Design review: a minibinder for the DUF5082 domain-containing protein of Schleiferilactobacillus perolens

The starting design is a 77-residue minibinder that lays two helices against a largely helical target, the DUF5082 domain-containing protein of Schleiferilactobacillus perolens.

Target sequence, possibly one domain of the protein: MGLLEGVEAAAKDLAKRMQDVSDENAAIDRRNAIRAEKIARLEAALSQINELFGEWNAVKISSLDHASPNVWAGDHYQQDYLQALHNTEDHQQTTTQDISAVQYDIQDAIVTLQSQNETHVLLPF

Starting binder: MKEEKEDLKELKIMVKKLGDIDEKFLKLLKKVVRDFRGGNNSDEEDEDDDDDDDDKDLVDILEALAEKLEKRKKRRR

Co-folded model of the target and the binder:
Amino acid sequence: MGLLEGVEAAAKDLAKRMQDVSDENAAIDRRNAIRAEKIARLEAALSQINELFGEWNAVKISSLDHASPNVWAGDHYQQDYLQALHNTEDHQQTTTQDISAVQYDIQDAIVTLQSQNETHVLLPF
Amino acid sequence: MKEEKEDLKELKIMVKKLGDIDEKFLKLLKKVVRDFRGGNNSDEEDEDDDDDDDDKDLVDILEALAEKLEKRKKRRR
Repeated sequence: MGLLEGVEAAAKDLAKRMQDVSDENAAIDRRNAIRAEKIARLEAALSQINELFGEWNAVKISSLDHASPNVWAGDHYQQDYLQALHNTEDHQQTTTQDISAVQYDIQDAIVTLQSQNETHVLLPF
Repeated sequence: MKEEKEDLKELKIMVKKLGDIDEKFLKLLKKVVRDFRGGNNSDEEDEDDDDDDDDKDLVDILEALAEKLEKRKKRRR
């Protein structure tokens, strides 16, 4: 029970505490790296979706909508054409709404992941 | 008013463009989902999720959109 034995025990305890902090900060770094990779993949996906969405929106179905019901309503060929046009506009509109919702969800997920980033633990003293 | 077959031809071109872009969206969404699931780890899924209301898992949202696009494409038959 000498003084040197007490100092050795305290030194070993400090070394253990320093190792525990180092281990925790290594775990924090791994979690942050996983989040950063998810964010990068989401940003890449969002960029590709936005590019395709621009191509999608460039198709202007409405340019074919002449909307002259009195002249065209009595022709079977014209009724089939107008029905196909209407169905195509509905398809484009519905898909546009679905893609817009996913774009918003991706942006929200990125912000959420950014808010979860962790900072290192400091020594308790 | 006078060139109805020209309007029909142009509509067919636009429908084909939308279909081509649909395919690109579908491929992109499937690739993103595969990348998020790690590609090689195929086992933690739960094959019998009864009720699904997955809700904020982004992977599930992307997968649901891909399924909607795929169903819409099949209904053109």

The binder's first helix supplies most of the interface, running from target Tyr77 and Tyr81, past Leu64, Trp56 and Ile49, to Leu42. Its second helix returns along target Ile106, Val102 and Asp98. All structures and effects on binding here come from a computer model's prediction and assessment of the interface, and none is measured. Each round mutates the parent, meaning the best binder so far.

1. L58F replaces a second-helix leucine that rests on target Leu42 and Ile106. Predicted binding is essentially unchanged, and the parent stays. Phenylalanine meets the same residues, so the larger ring appears to fit without adding anything useful.

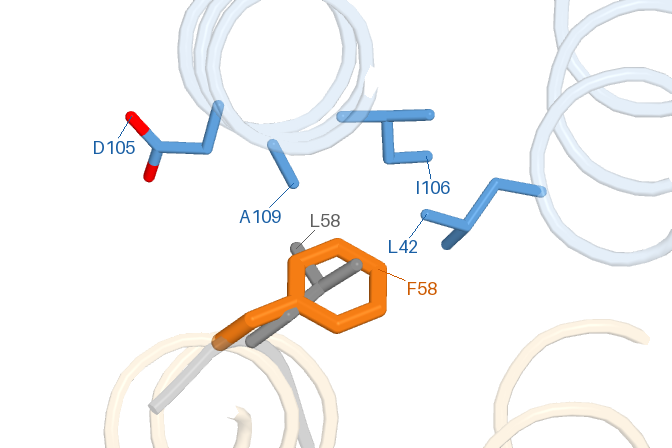
L58F beside target Leu42, Asp105, Ile106 and Ala109, with the old side chain gray, the new one orange and target residues blue. Here and below, any dashes link polar atoms that lie close in one sampled model; the text goes by what most predictions agree on, which may be fewer bonds.

2. L28I alters a first-helix leucine lying against target Gln48, Ile49 and Leu52. Computed binding goes up, and the mutation is carried forward. Isoleucine keeps those neighbors and adds target Ala45, which binder Val32 no longer touches. Branching closer to the backbone probably suits this mostly nonpolar patch.

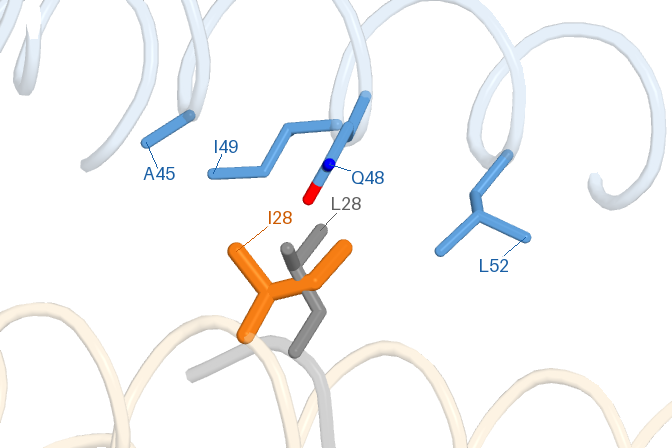
L28I with target Ala45, Gln48, Ile49 and Leu52.

3. D54F changes a second-helix aspartate that hydrogen-bonds to target Gln116. The result is expected to be a stronger binder and becomes the parent. The ring settles onto target Ala109, Thr112 and Leu113, and covering that surface plausibly outweighs the lost hydrogen bond. Elsewhere, binder Asp35 gains a salt bridge to target Arg41.

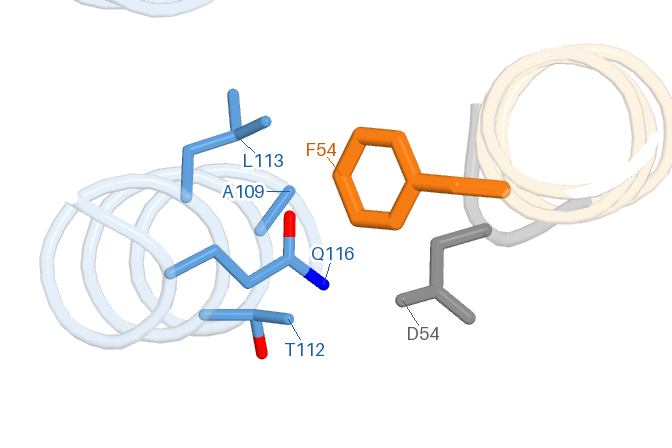
D54F with target Ala109, Thr112, Leu113 and Gln116.

4. D7S shortens a first-helix aspartate that hydrogen-bonds to target His66 and touches Tyr81. Computed binding stays level, so the parent is retained. Serine keeps only the tyrosine contact, while binder Glu4 gains a hydrogen bond to the backbone of target Ala73, which may offset the loss.

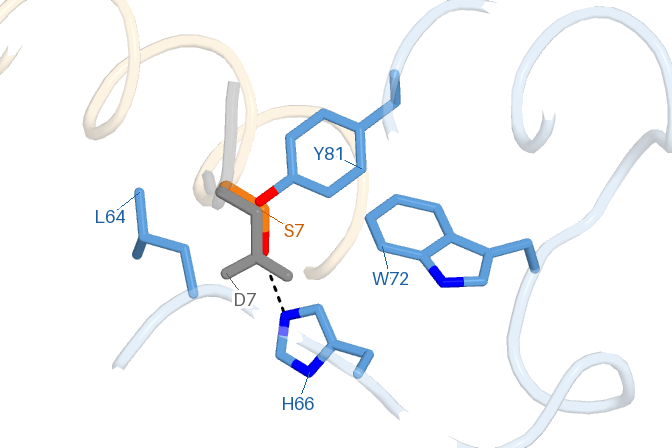
D7S with target Leu64, His66, Trp72 and Tyr81.

5. F25I, F36D and K68H come together. Binder Phe25 sits against target Ile49, Leu52 and Ile99, binder Phe36 against target Lys38 and Leu42, and binder Lys68 pairs with target Asp98. Predicted binding is reduced, and the set is dropped. The isoleucine misses target Ile49, the aspartate only grazes Lys38, and the histidine finds no lasting partner. Lost aromatic packing is a likely cause, though no single mutation can be blamed.

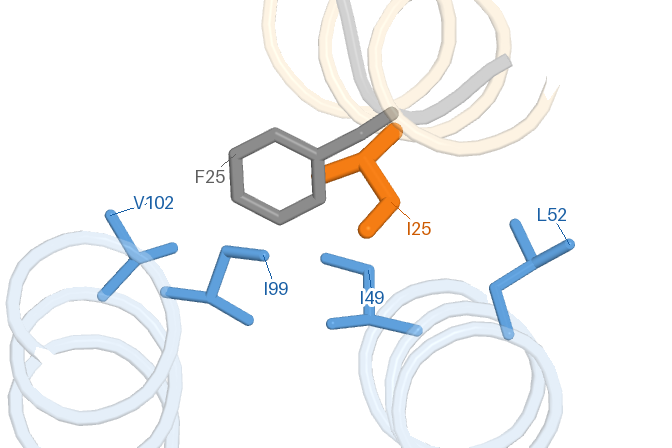
F25I with target Ile49, Leu52, Ile99 and Val102.

6. E10M, L65F and K68Y replace residues contacting target Leu64, Val102 and Asp98, respectively. By the model, this variant is less likely to bind, and it is set aside. Methionine and phenylalanine keep the old partners, but tyrosine only brushes target Thr94 and Asp98. That aspartate loses its salt bridges to both binder position 68 and binder Arg72, which may explain the decline.

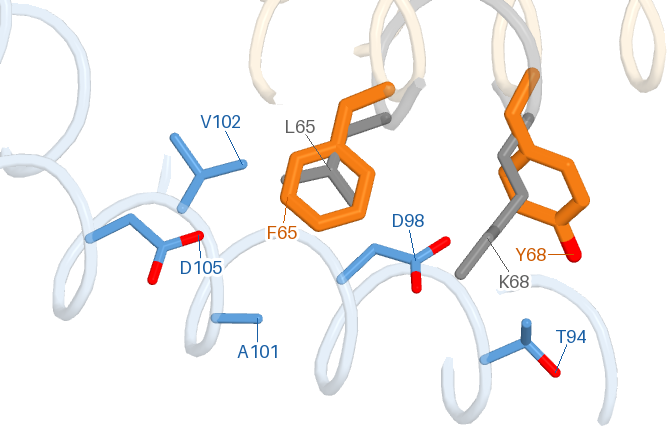
L65F and K68Y with target Thr94, Asp98, Ala101, Val102 and Asp105.

7. L29P substitutes a first-helix leucine that touches target Val102. Computed binding goes down sharply, and the parent stands. Proline makes no stable target contact, and neighboring binder Ile28 loses target Ala45. Because proline lacks the backbone hydrogen needed for helical bonding, it probably distorts the helix as well as removing a contact.

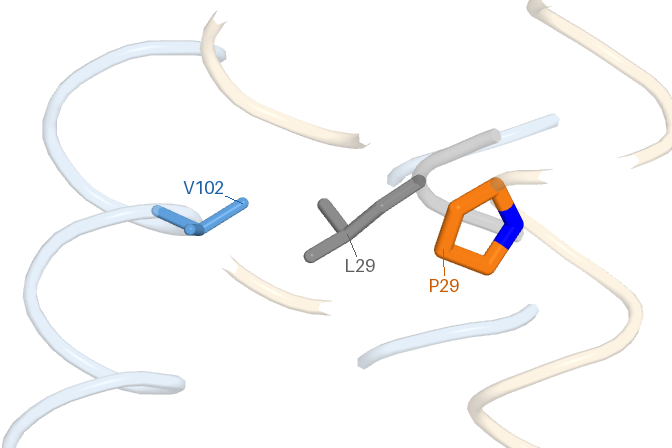
L29P with target Val102.

8. I28L restores the original leucine where the parent's isoleucine meets target Ala45, Gln48 and Ile49. This is expected to be a weaker binder, so isoleucine stays. Leucine trades target Ala45 for Leu52, and binder Asp35 loses its salt bridge to target Arg41. As in round 2, shape seems to matter between side chains of equal size.

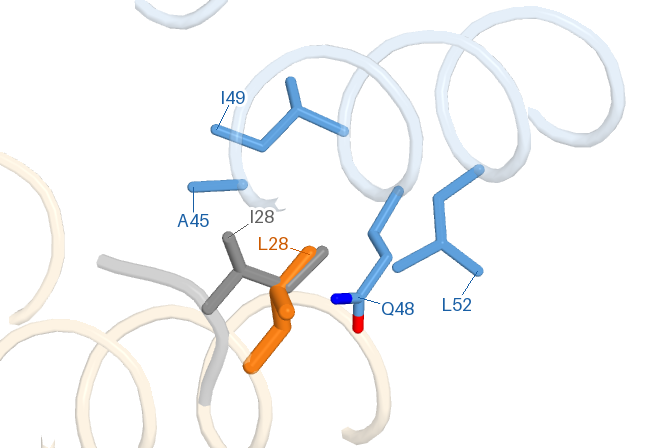
I28L with target Ala45, Gln48, Ile49 and Leu52.

9. K17R, I28L and D55A combine that same reversion beside target Ala45 with changes to a lysine resting on target Val59 and an aspartate paired with target Lys38. The combination is predicted to diminish binding and is not kept. Arginine holds the valine contact, leucine again shifts to target Leu52, and alanine gives up the salt bridge. The reversion could account for the decline, leaving the other mutations' effects unclear.

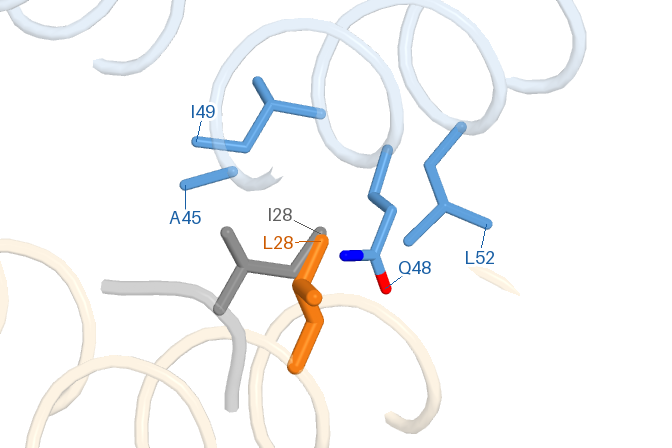
I28L among target Ala45, Gln48, Ile49 and Leu52.

10. M14E, I21L and K68M span both helices. Binder Met14 lies on target Val59, Lys60, Ile61 and Leu64, binder Ile21 on target Leu52, Glu55 and Trp56, and binder Lys68 pairs with target Asp98. Predicted binding is about the same, and the parent remains. Glutamate retains target Val59 and Ile61, leucine loses Leu52, and methionine scarcely reaches Asp98. A new salt bridge from binder Lys24 to target Glu55 may compensate, but the contacts do not fully explain the tolerance.

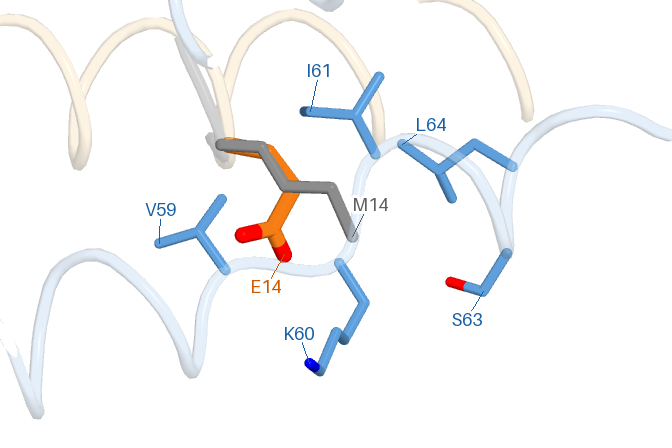
M14E with target Val59, Lys60, Ile61, Ser63 and Leu64.

11. L11M exchanges a first-helix leucine nestled among target Leu64, Tyr81, Ala84 and Leu85. Computed binding holds steady, and leucine is retained. Methionine reaches the same residues, suggesting that this hydrophobic pocket accepts either shape.

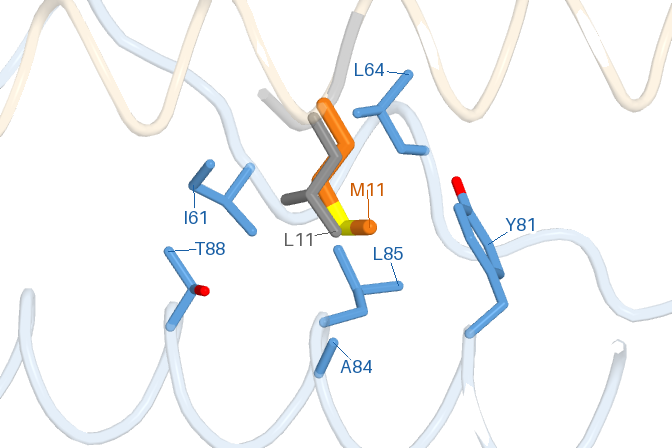
L11M with target Ile61, Leu64, Tyr81, Ala84, Leu85 and Thr88.

12. L8M makes the same exchange a turn earlier, against target Tyr77 and Tyr81. The model finds the variant about as likely to bind, and it is not adopted. Methionine touches both rings, apparently offering an equivalent nonpolar surface.

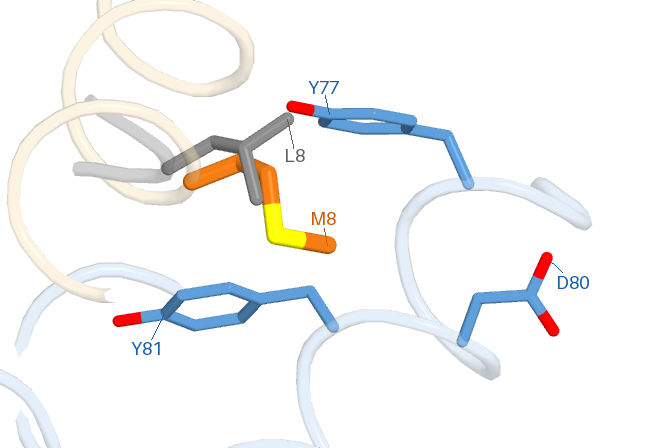
L8M with target Tyr77, Asp80 and Tyr81.

13. E10V, F54V and R72L are made together. Binder Glu10 touches target Leu64, and binder Phe54 covers target Ala109, Thr112 and Leu113. Binder Arg72 lies along target His91 and Thr94, hydrogen-bonds to Thr95 and pairs with Asp98. Predicted binding is reduced, so the parent stays. Binder Val10 keeps its partner, but binder Val54 only skims target Leu113 and Gln116, and the leucine hardly reaches target Thr95. Losing the ring, the arginine's polar bonds or both is the probable cause.

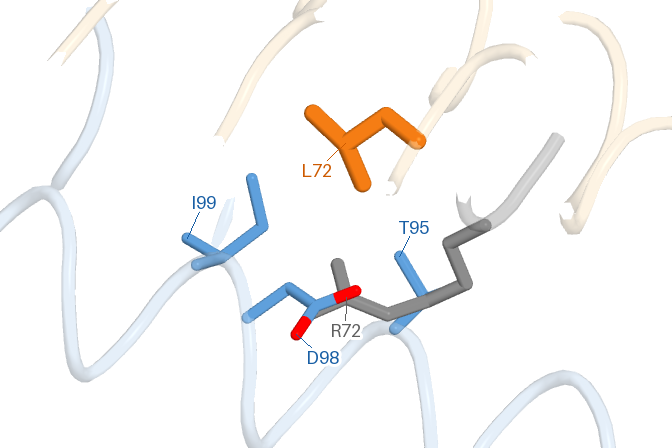
R72L with target Thr95, Asp98 and Ile99, the old binder overlaid on the new pose.

14. E3F changes a glutamate in the binder's N-terminal loop that has no consistent target contact. Computed binding is effectively unchanged, and the mutation is left behind. The ring finds no partner either, so it presumably has no target surface to bury.

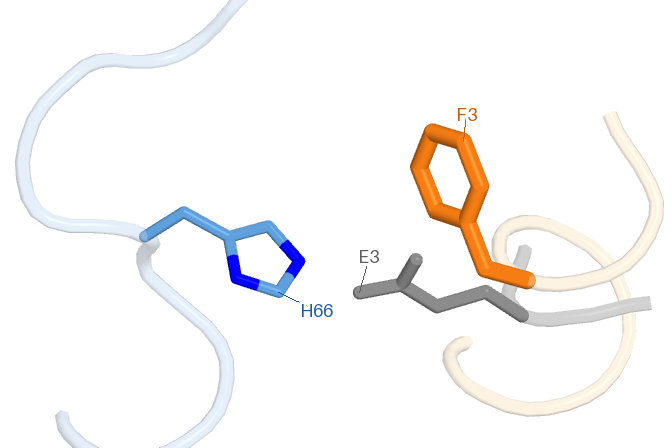
E3F with target His66.

15. D35E lengthens a first-helix aspartate that forms a salt bridge with target Arg41. The variant is expected to bind about as well as the parent, which stays. Glutamate preserves the pairing, suggesting that either acid can reach the flexible arginine.

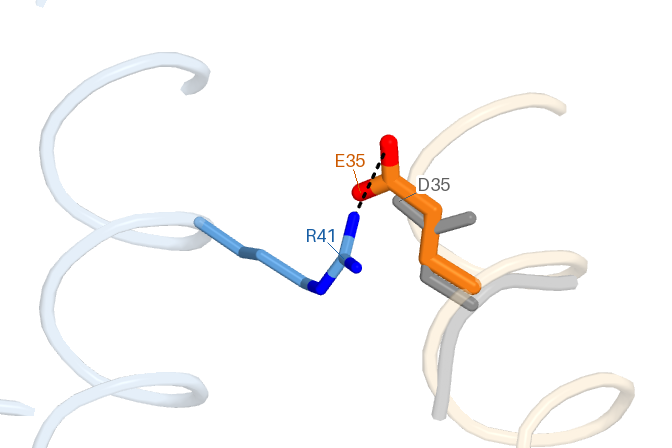
D35E with target Arg41.

16. E3S, D7S and I61N replace the free loop glutamate, the aspartate contacting target His66 and Tyr81, and a second-helix isoleucine resting on target Asp105. Together they are predicted to boost binding, and all three enter the parent. Binder Ser3 remains free, binder Ser7 lies against target Trp72 and Tyr81, and the asparagine only grazes target Asp105. Removing acidic charge or putting a polar group beside that aspartate might help. However, D7S alone is neutral in round 4, and the contacts give no clear explanation.

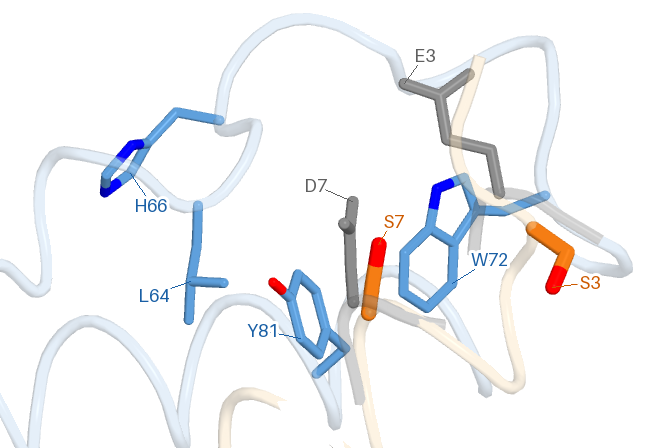
D7S and E3S with target Leu64, His66, Trp72 and Tyr81.

17. E23I swaps a first-helix glutamate that has no regular partner on the target. Predicted binding is about unchanged, and the parent is kept. Binder Arg76 gains a hydrogen bond to target His91, but the isoleucine itself stays unengaged, probably facing away from the interface.

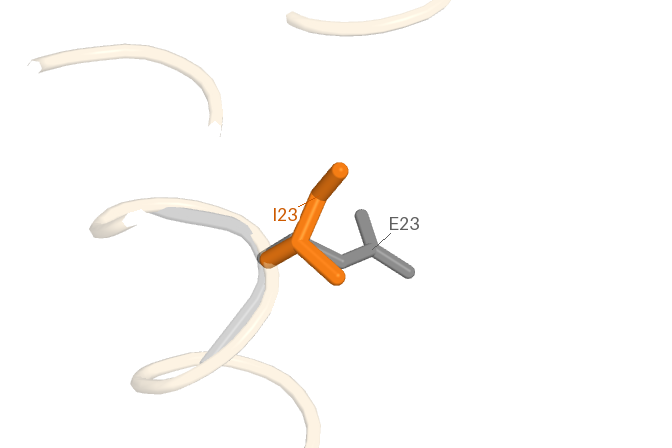
E23I, with no target residue near enough to draw.

18. L11P, M14A and L62P affect both helices. Binder Leu11 sits among target Leu64, Tyr81, Ala84, Leu85 and Thr88, binder Met14 along the target's Val59 to Leu64 stretch, and binder Leu62 on target Val102. The variant is far less likely to bind, by the model, and is discarded. The binder shifts position: its Pro11 keeps only target Tyr81 and Leu85, its Ala14 makes glancing contact, and its Pro62 has no steady partner. Helix disruption and lost packing probably both contribute, though their shares cannot be separated.

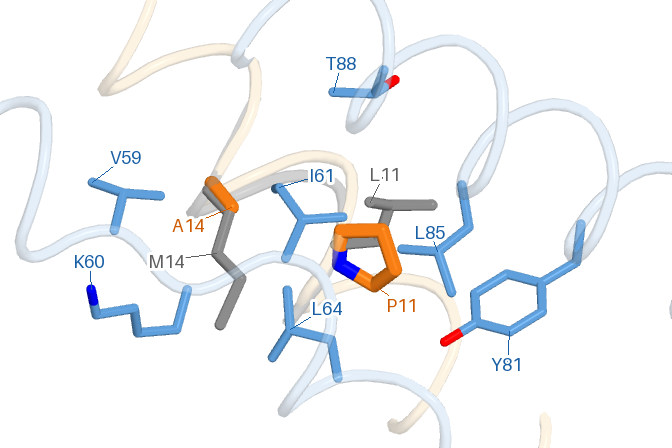
L11P and M14A with target Val59, Lys60, Ile61, Leu64, Tyr81, Leu85 and Thr88.

19. K74E reverses the charge of a second-helix lysine with no persistent target contact. Computed binding hardly moves, and the parent stays. Glutamate is likewise unpaired with the target, so charge here seems to matter little.

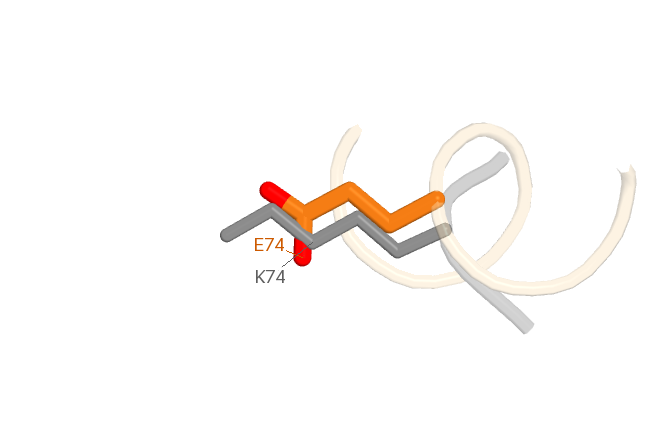
K74E, with no target residue near enough to draw.

The best design is the one from round 16, carrying E3S, D7S, L28I, D54F and I61N. It is expected to be a much stronger binder than the start, and its interface is predicted with confidence.

Final binder: MKSEKESLKELKIMVKKLGDIDEKFLKILKKVVRDFRGGNNSDEEDEDDDDDDFDKDLVDNLEALAEKLEKRKKRRR

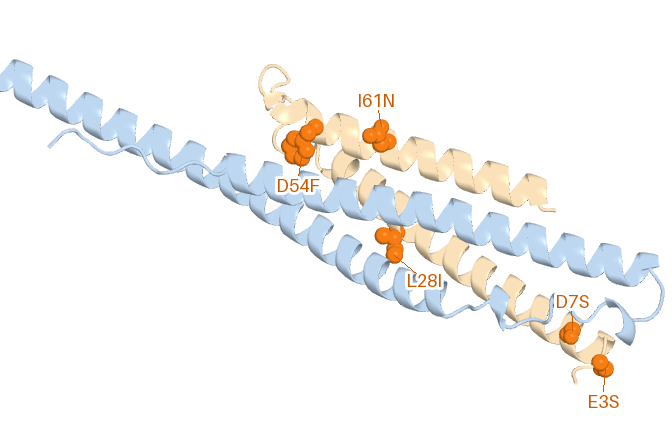
The final complex, with the target pale blue, the binder pale orange and side chains that differ from the start as orange spheres.

The predictions favor two unbroken helices presenting a long nonpolar face. The clearest preferences are isoleucine over leucine at binder position 28, reaching target Ala45, and phenylalanine over aspartate at 54, covering target Ala109, Thr112 and Leu113. Binder positions 8 and 11 accept leucine or methionine around target Tyr81. Binder Phe25 and Phe36 appear worth keeping, and its Ser3, Ser7 and Asn61 are favored as a set, though both conclusions rest on combined mutations.

Among charged contacts, the predictions accept either acid at binder position 35, opposite target Arg41, and tentatively favor arginine at 72, opposite target Thr95 and Asp98. Binder Lys68 appears replaceable in at least one combination. They argue against proline within the contacting helices and against shrinking the aromatic side chains at the interface. The single mutations tried away from the target, at binder positions 3, 23 and 74, offer no predicted gain.